# Designing a minibinder for a DUF2147 protein

The target is a DUF2147 domain-containing protein from Alphaproteobacteria.

Target sequence: MGTWLTDGGKSHVKIEPCGDKLCGAIVWLQEPNNEDGSAKLDVNNGDESLRGRPILGLGLLTNFAAKSASKWEGGRIYNPEDGKTYRSKLELVDPDTLKVSGCFLFFCKDQTWTRVQ

Starting binder: NLSAEELAAILRILFRELRRRKRRGEHSGGGMTNDQLLAILSSLVEMLEAKKDHELRQEVYEENRDVVDEETREFARRFSNV

The two are predicted to dock like this:
Amino acid sequence: MGTWLTDGGKSHVKIEPCGDKLCGAIVWLQEPNNEDGSAKLDVNNGDESLRGRPILGLGLLTNFAAKSASKWEGGRIYNPEDGKTYRSKLELVDPDTLKVSGCFLFFCKDQTWTRVQ
Amino acid sequence: NLSAEELAAILRILFRELRRRKRRGEHSGGGMTNDQLLAILSSLVEMLEAKKDHELRQEVYEENRDVVDEETREFARRFSNV
């Protein structure tokens, strides 16, 4: 599916098949290290046993089922900044532009990701 | 297969429980954290939306607007920053 620059410009996410679904992982960070030089970790995760894992390589997107050639639904997006996972959808608006929606309760918000590769 | 009315009934029960926890300052109950309860609520709202009963969906939202708006304030801010 490709590698995408997130809306805020902070990471690249590689999206690829995982079984019959799509999944995505962080493969690049603009700022990969803390001020002390140590690698950024998933410190805001609600599960304390997961807080020691690196942000780089982290599975961000899971379970996206194809709805059409350009739309995926039923997925999930994890946000390391708040430690929470949201319902998510993807739409390939054109070959280089991906709309990523996050939904929580009654509200959805869109981001626009742009192709890197 | 749950009907729109059955989904709304479940949502009302779970939102009542979430409001109860918040009034008491509790972060979990019955072996389920507030985050787990919110994930279930969010999934049920998605299922209700798929029923296309927009009046019922709006009714459930309005009945629970206080807790819904509180919980979604940070979502809207943080998701736009990713």

Every structure and binding effect described here is computed, and none is measured.

## Round 1: R57Q/F75L/F79M

Problem: The starting binder is our first reference, the best design so far. In its third helix, R57 hydrogen-bonds to target F106's backbone, F75 packs against target Y86, G102–F104 and K109, and F79 against target I77, S101, G102, K109 and Q111. Does R57Q/F75L/F79M affect binding?

Solution: It seems to: predicted binding weakens, so the reference stays. Q57 loses the hydrogen bond, and L75 and M79 each reach fewer target residues. Any of these losses could contribute.

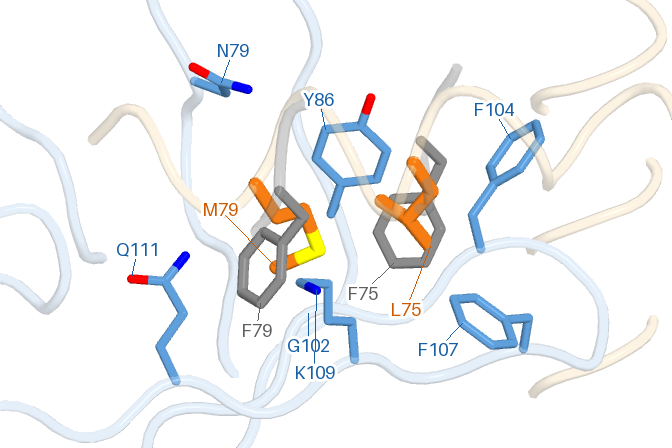
F79M and F75L near target Y86, G102 and K109, with old side chains gray, new ones orange and target residues blue. Throughout, dashed lines are the polar contacts of just the one model drawn; only those that persist from model to model count as bonds in the text.

## Round 2: E5R/S42D/E59R

Problem: S42, in helix 2, hydrogen-bonds to target R87 and the L105 backbone, while E5 and E59 make no lasting contact. Would you expect E5R/S42D/E59R to destabilise the complex?

Solution: No, it is predicted to be stabilised, and this becomes the reference. D42 keeps the L105 bond, packs against target F104 and forms a salt bridge with R87. That charge pairing is a plausible cause, though the two new arginines, which stay clear of the target, are not tested separately.

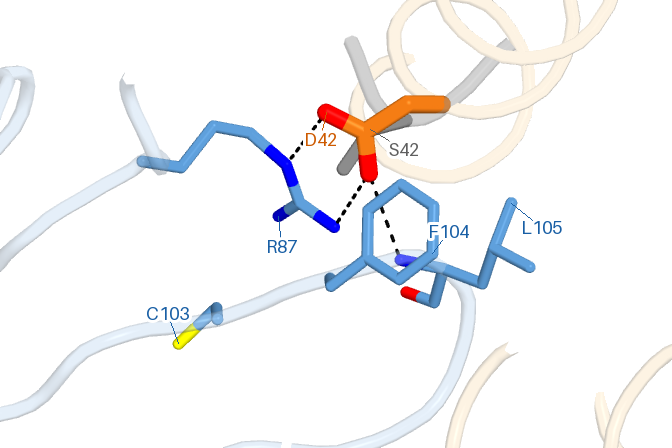
S42D beside target R87, F104 and L105.

## Round 3: Y61L

Problem: Y61, in helix 3, rests against target F106 and F107. Does Y61L reduce affinity?

Solution: No, predicted affinity seems steady, and the reference stands. L61 touches only F106, suggesting that the F107 contact is dispensable here.

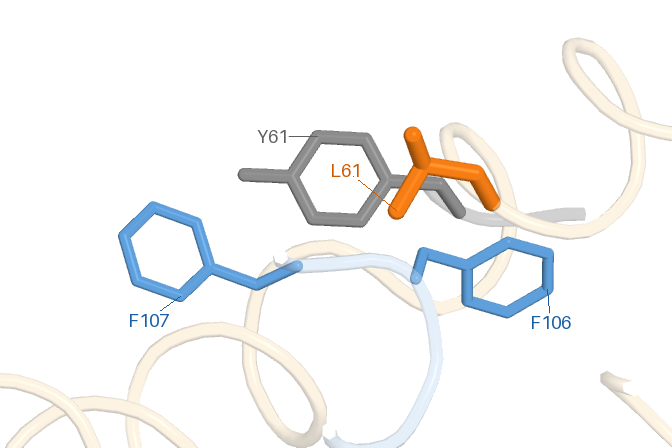
Y61L beside target F106 and F107.

## Round 4: F75V

Problem: F75 lies across target Y86, G102–F104 and K109. Judge F75V: does binding drop?

Solution: No, it holds steady in the model, and we keep F75. Valine touches target Y86, F104 and F107, and new contacts from binder E49, A76 and F79 may offset its smaller size.

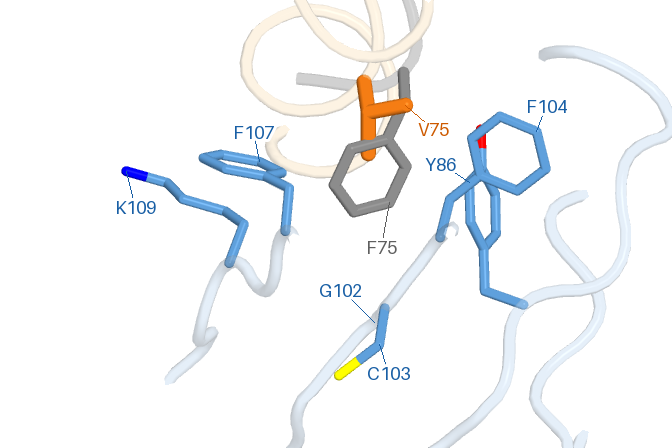
F75V among target Y86, F104 and F107.

## Round 5: F15L

Problem: F15, in helix 1, leans on target F106. What happens to binding with F15L?

Solution: Predicted binding stays level, so F15 remains. Leucine makes no persistent contact. Either the ring adds little, or new salt bridges from binder E49 to target R87 and K89 compensate.

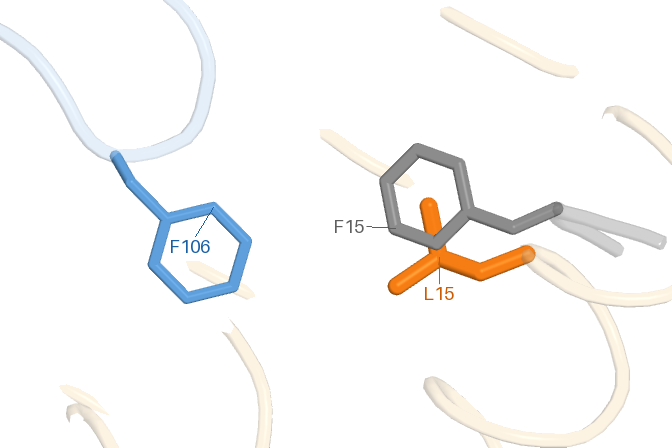
F15L near target F106.

## Round 6: D42S/R57Y/S80G

Problem: D42 pairs with target R87, R57 bonds to target F106's backbone, and S80 grazes target K109 and Q111. Tell me whether D42S/R57Y/S80G affects binding.

Solution: It seems to: modelled binding weakens, and the changes are dropped. S42 still hydrogen-bonds to R87 but cannot form a salt bridge, while Y57 packs against F106 without the backbone bond. Both losses echo earlier rounds, though neither is isolated.

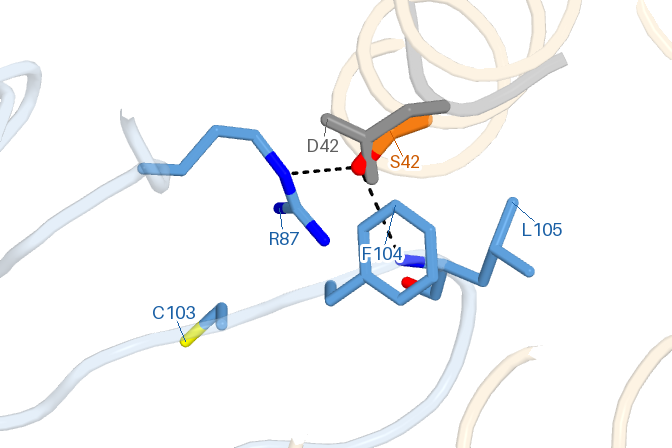
D42S beside target R87 and L105.

## Round 7: L41N

Problem: L41, in helix 2, only brushes target L105. Would you expect L41N to destabilise the complex?

Solution: Yes, the prediction is far worse, and we keep L41. N41 meets target R87 and L105, but the binder shifts and D42 loses its packing against R87 and F104. Leucine may help position the helix, a job poorly suited to a small polar residue.

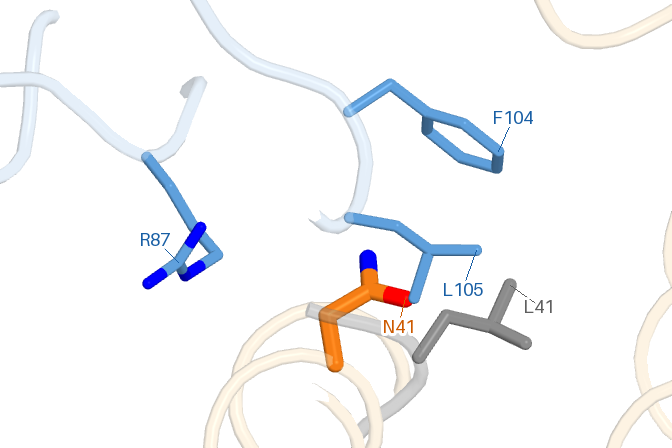
L41N near target R87 and L105, with the old binder overlaid on the new pose.

## Round 8: Y61K

Problem: Y61 contacts target F106 and F107. Does Y61K reduce affinity?

Solution: No, computed affinity is about the same, and the reference stands. Lysine still touches F106, perhaps using its hydrocarbon stem much as leucine uses its side chain.

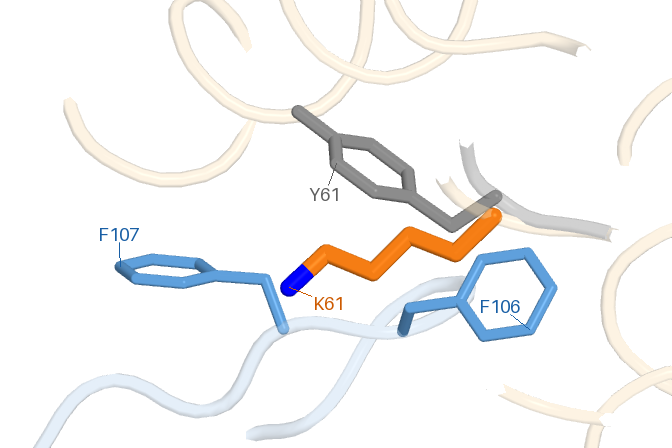
Y61K beside target F106 and F107.

## Round 9: S80I

Problem: S80, near the end of helix 3, skims target K109 and Q111. Judge S80I: does binding drop?

Solution: No, predicted binding holds steady, so S80 stays. I80 packs against target I77 and Q111 and makes a backbone hydrogen bond to Q111. Binder V82 loses I77, so the tail may simply be trading contacts.

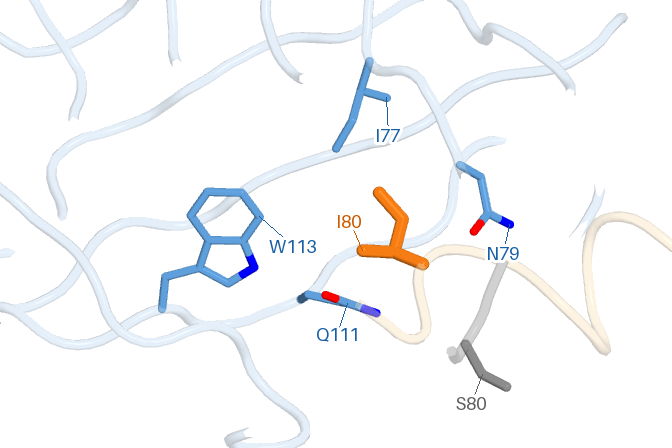
S80I near target I77 and Q111, with the old binder overlaid on the new pose.

## Round 10: D42G/E49Y/V68F

Problem: D42 engages target R87, F104 and L105, E49 grazes R87, and V68 touches target F106. What happens to binding with D42G/E49Y/V68F?

Solution: Predicted binding deteriorates sharply, and the changes are discarded. G42 loses the salt bridge and hydrogen bond, and Y49 hardly reaches F106. F68 contacts L105 and F106, but binder F15, R57 and V60 lose interactions with F106. Glycine's flexibility and crowding by the new rings are both possible causes.

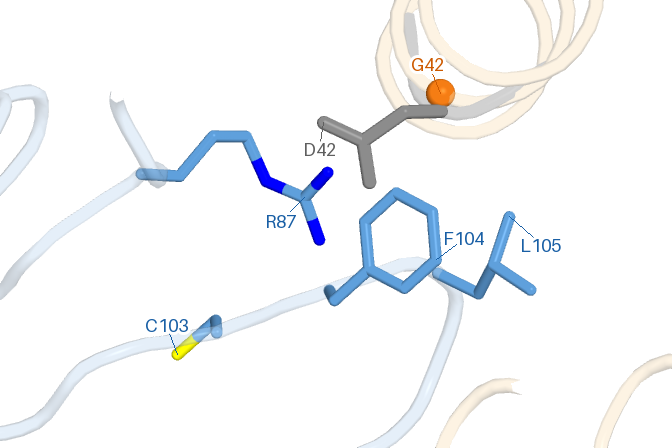
D42G beside target R87, F104 and L105.

## Round 11: S80T

Problem: S80 sits just within reach of target K109 and Q111. Does S80T affect binding?

Solution: It doesn't appear to in the model, so the reference stays. Threonine makes the same glancing contacts, as you might expect from a similar side chain at the interface's edge.

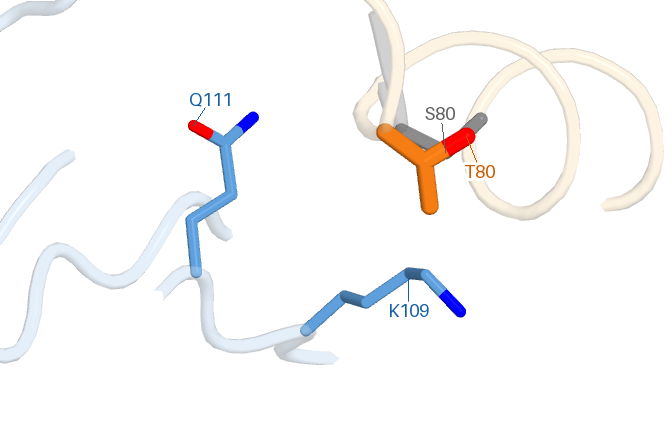
S80T near target K109 and Q111.

## Round 12: E46L

Problem: E46, in helix 2, packs against target R87. Would you expect E46L to destabilise the complex?

Solution: No, predicted stability stays the same, and E46 is retained. Leucine also packs against R87, which may need no second acid while binder D42 is present.

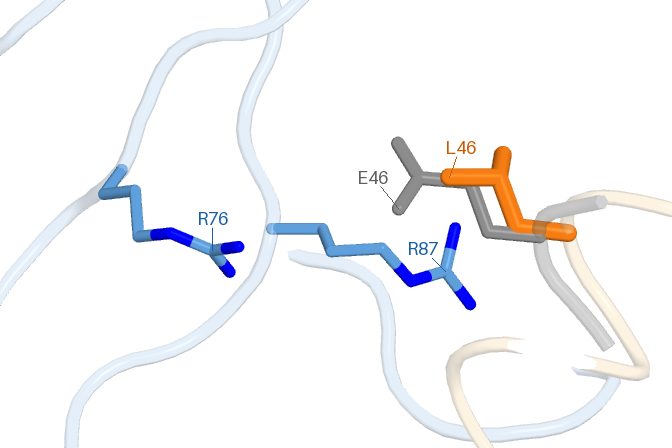
E46L near target R76 and R87.

## Round 13: E46H

Problem: Consider E46 against target R87 again. Does E46H reduce affinity?

Solution: No, modelled affinity seems steady, and the reference stands. Histidine adds a hydrogen bond to R87, which may be worth little if it merely replaces one to water.

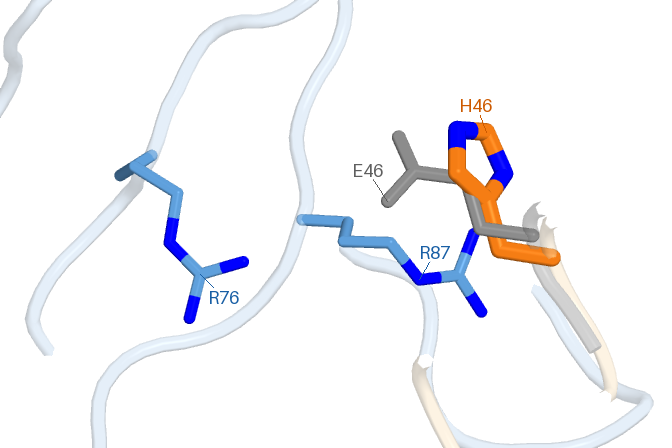
E46H near target R76 and R87.

## Round 14: D35E/L38R/Y61H

Problem: In helix 2, D35 forms a salt bridge with target K84 and L38 touches target F104. Y61 meets target F106 and F107. Judge D35E/L38R/Y61H: does binding drop?

Solution: No, predicted binding holds, and the reference is unchanged. E35 keeps the salt bridge, R38 keeps F104 and H61 keeps F106, so the useful contacts probably survive.

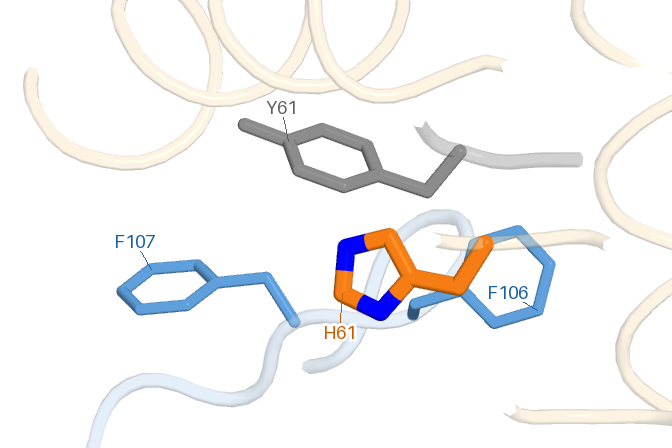
Y61H beside target F106 and F107.

## Round 15: L41F/D42P/F75Y

Problem: L41 brushes target L105, D42 pairs with target R87, and F75 covers the target patch around Y86 and G102. What happens to binding with L41F/D42P/F75Y?

Solution: Predicted binding deteriorates severely, so the reference stays. No reliable binding pose emerges, leaving no contacts to interpret. Proline removes the acid and could distort helix 2, but either larger side chain might also interfere.

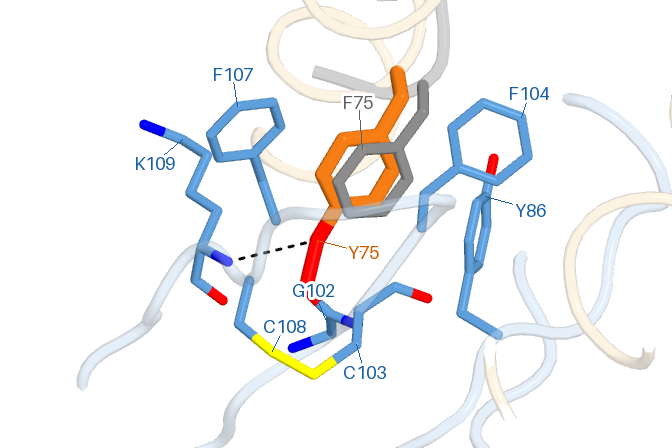
F75Y with target Y86, G102 and F104.

## Round 16: E46D/A76W/V82S

Problem: E46 touches target R87, A76 grazes target K109, and the terminal V82 rests on target I77 and N79. Tell me whether E46D/A76W/V82S affects binding.

Solution: It doesn't appear to in the prediction, and nothing is carried forward. D46 forms a salt bridge with R87, W76 packs against target F107 and K109, and S82 hydrogen-bonds to target Q111. The contacts don't explain the lack of gain.

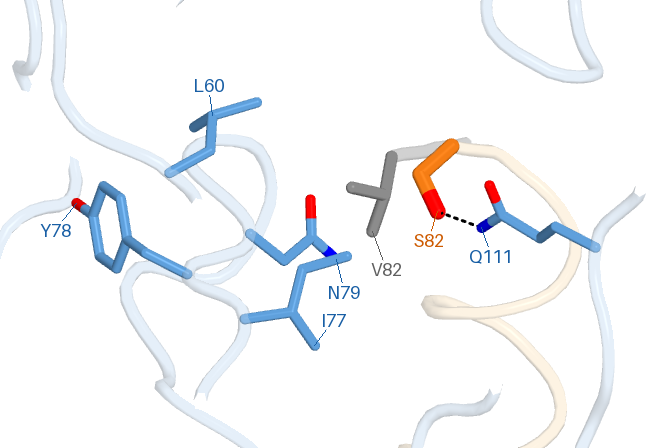
V82S near target I77, N79 and Q111.

## Round 17: T72E

Problem: T72, in helix 3, touches target F107. Would you expect T72E to destabilise the complex?

Solution: No, the complex is predicted to be stabilised, and this becomes the reference. E72 packs against target L105, F106 and F107 and hydrogen-bonds to the backbones of the last two. Glutamate probably reaches backbone NH groups that threonine cannot: even a hydrophobic turn offers polar partners.

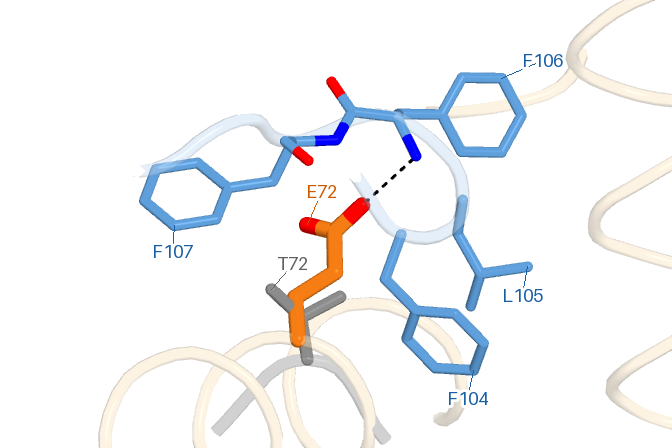
T72E beside target L105, F106 and F107.

## Round 18: F15L/L41E/F75L

Problem: F15 touches target F106, L41 skims target L105, and F75 packs against target Y86, G102–F104 and F107. Does F15L/L41E/F75L reduce affinity?

Solution: Yes, predicted affinity decreases, and we keep the reference. L75 retains its partners and E41 gains a salt bridge with target R87, but the binder shifts, separating D35 from target K84, and L38 and D42 from F104. Since F15L and F75V were each tolerated earlier, while L41N also moved the binder, L41E is the likeliest cause.

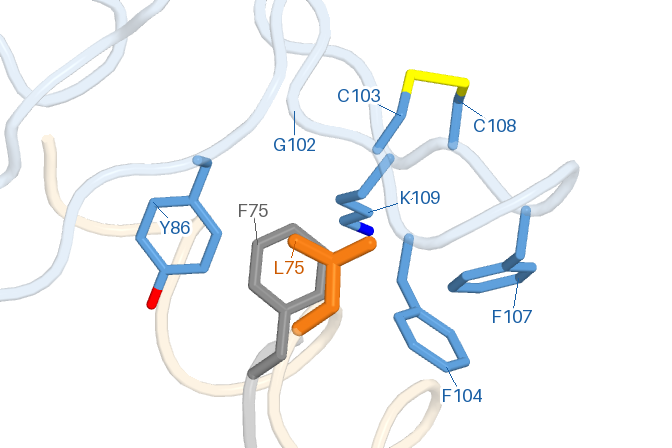
F75L among target Y86, G102, F104 and F107.

## Round 19: V82Q

Problem: V82 lies against target I77 and N79. Judge V82Q: does binding drop?

Solution: No, computed binding holds steady, and V82 stays. Glutamine leaves those partners and only grazes target K10 and E81, suggesting that the terminus contributes little.

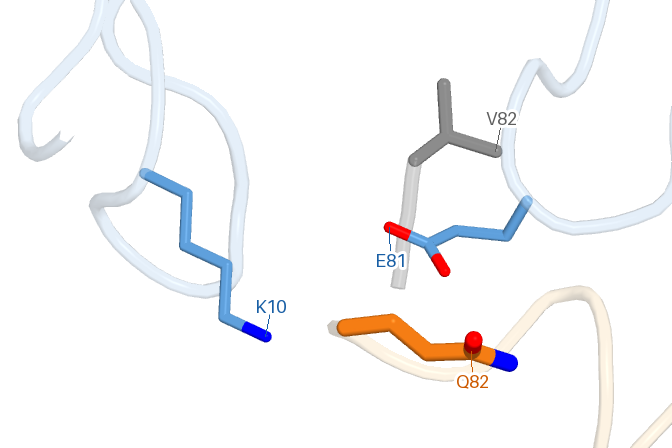
V82Q near target K10 and E81, with the old binder overlaid on the new pose.

## What this target wants

The best design carries E5R/S42D/E59R/T72E. Its interface is modelled with confidence, and its predicted binding is far better than the starting binder's.

Final binder: NLSARELAAILRILFRELRRRKRRGEHSGGGMTNDQLLAILDSLVEMLEAKKDHELRQRVYEENRDVVDEEEREFARRFSNV

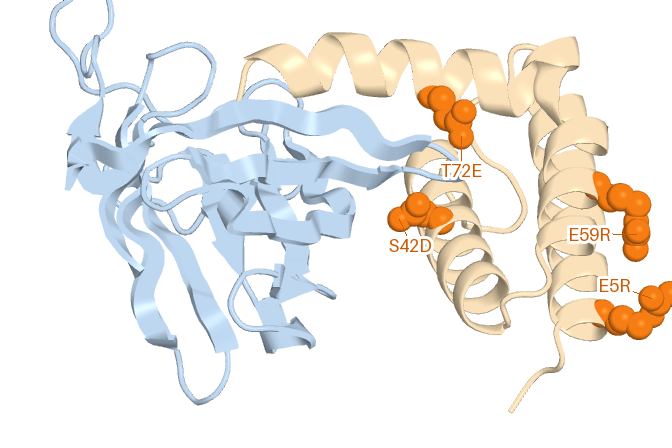
The final complex, with the target pale blue, the binder pale orange and the changed side chains as orange spheres.

The predictions favor a binder that surrounds the target's F104–F107 turn with hydrophobic side chains while hydrogen-bonding to its backbone. Binder F15, L38, V45, Y61 and V68 supply packing, and F75 and F79 extend it onto the neighbouring strands. Glutamate at 72, bonding to the backbone of target F106 and F107, is the only single change that improves predicted binding.

They also favor aspartate at 42, facing target R87, and arginine at 57, reaching the F106 backbone, although this evidence comes from combined changes. An acid at 35 pairs with target K84. Binder positions 46, 61, 80 and 82 accept varied side chains without a predicted gain, and 15 and 75 each tolerate a smaller hydrophobic residue.

The predictions argue against polar replacements for L41, against glycine or proline at 42, and against changing R57, F75 and F79 together. Extra contacts alone do not reliably help, especially when the binder shifts to make them.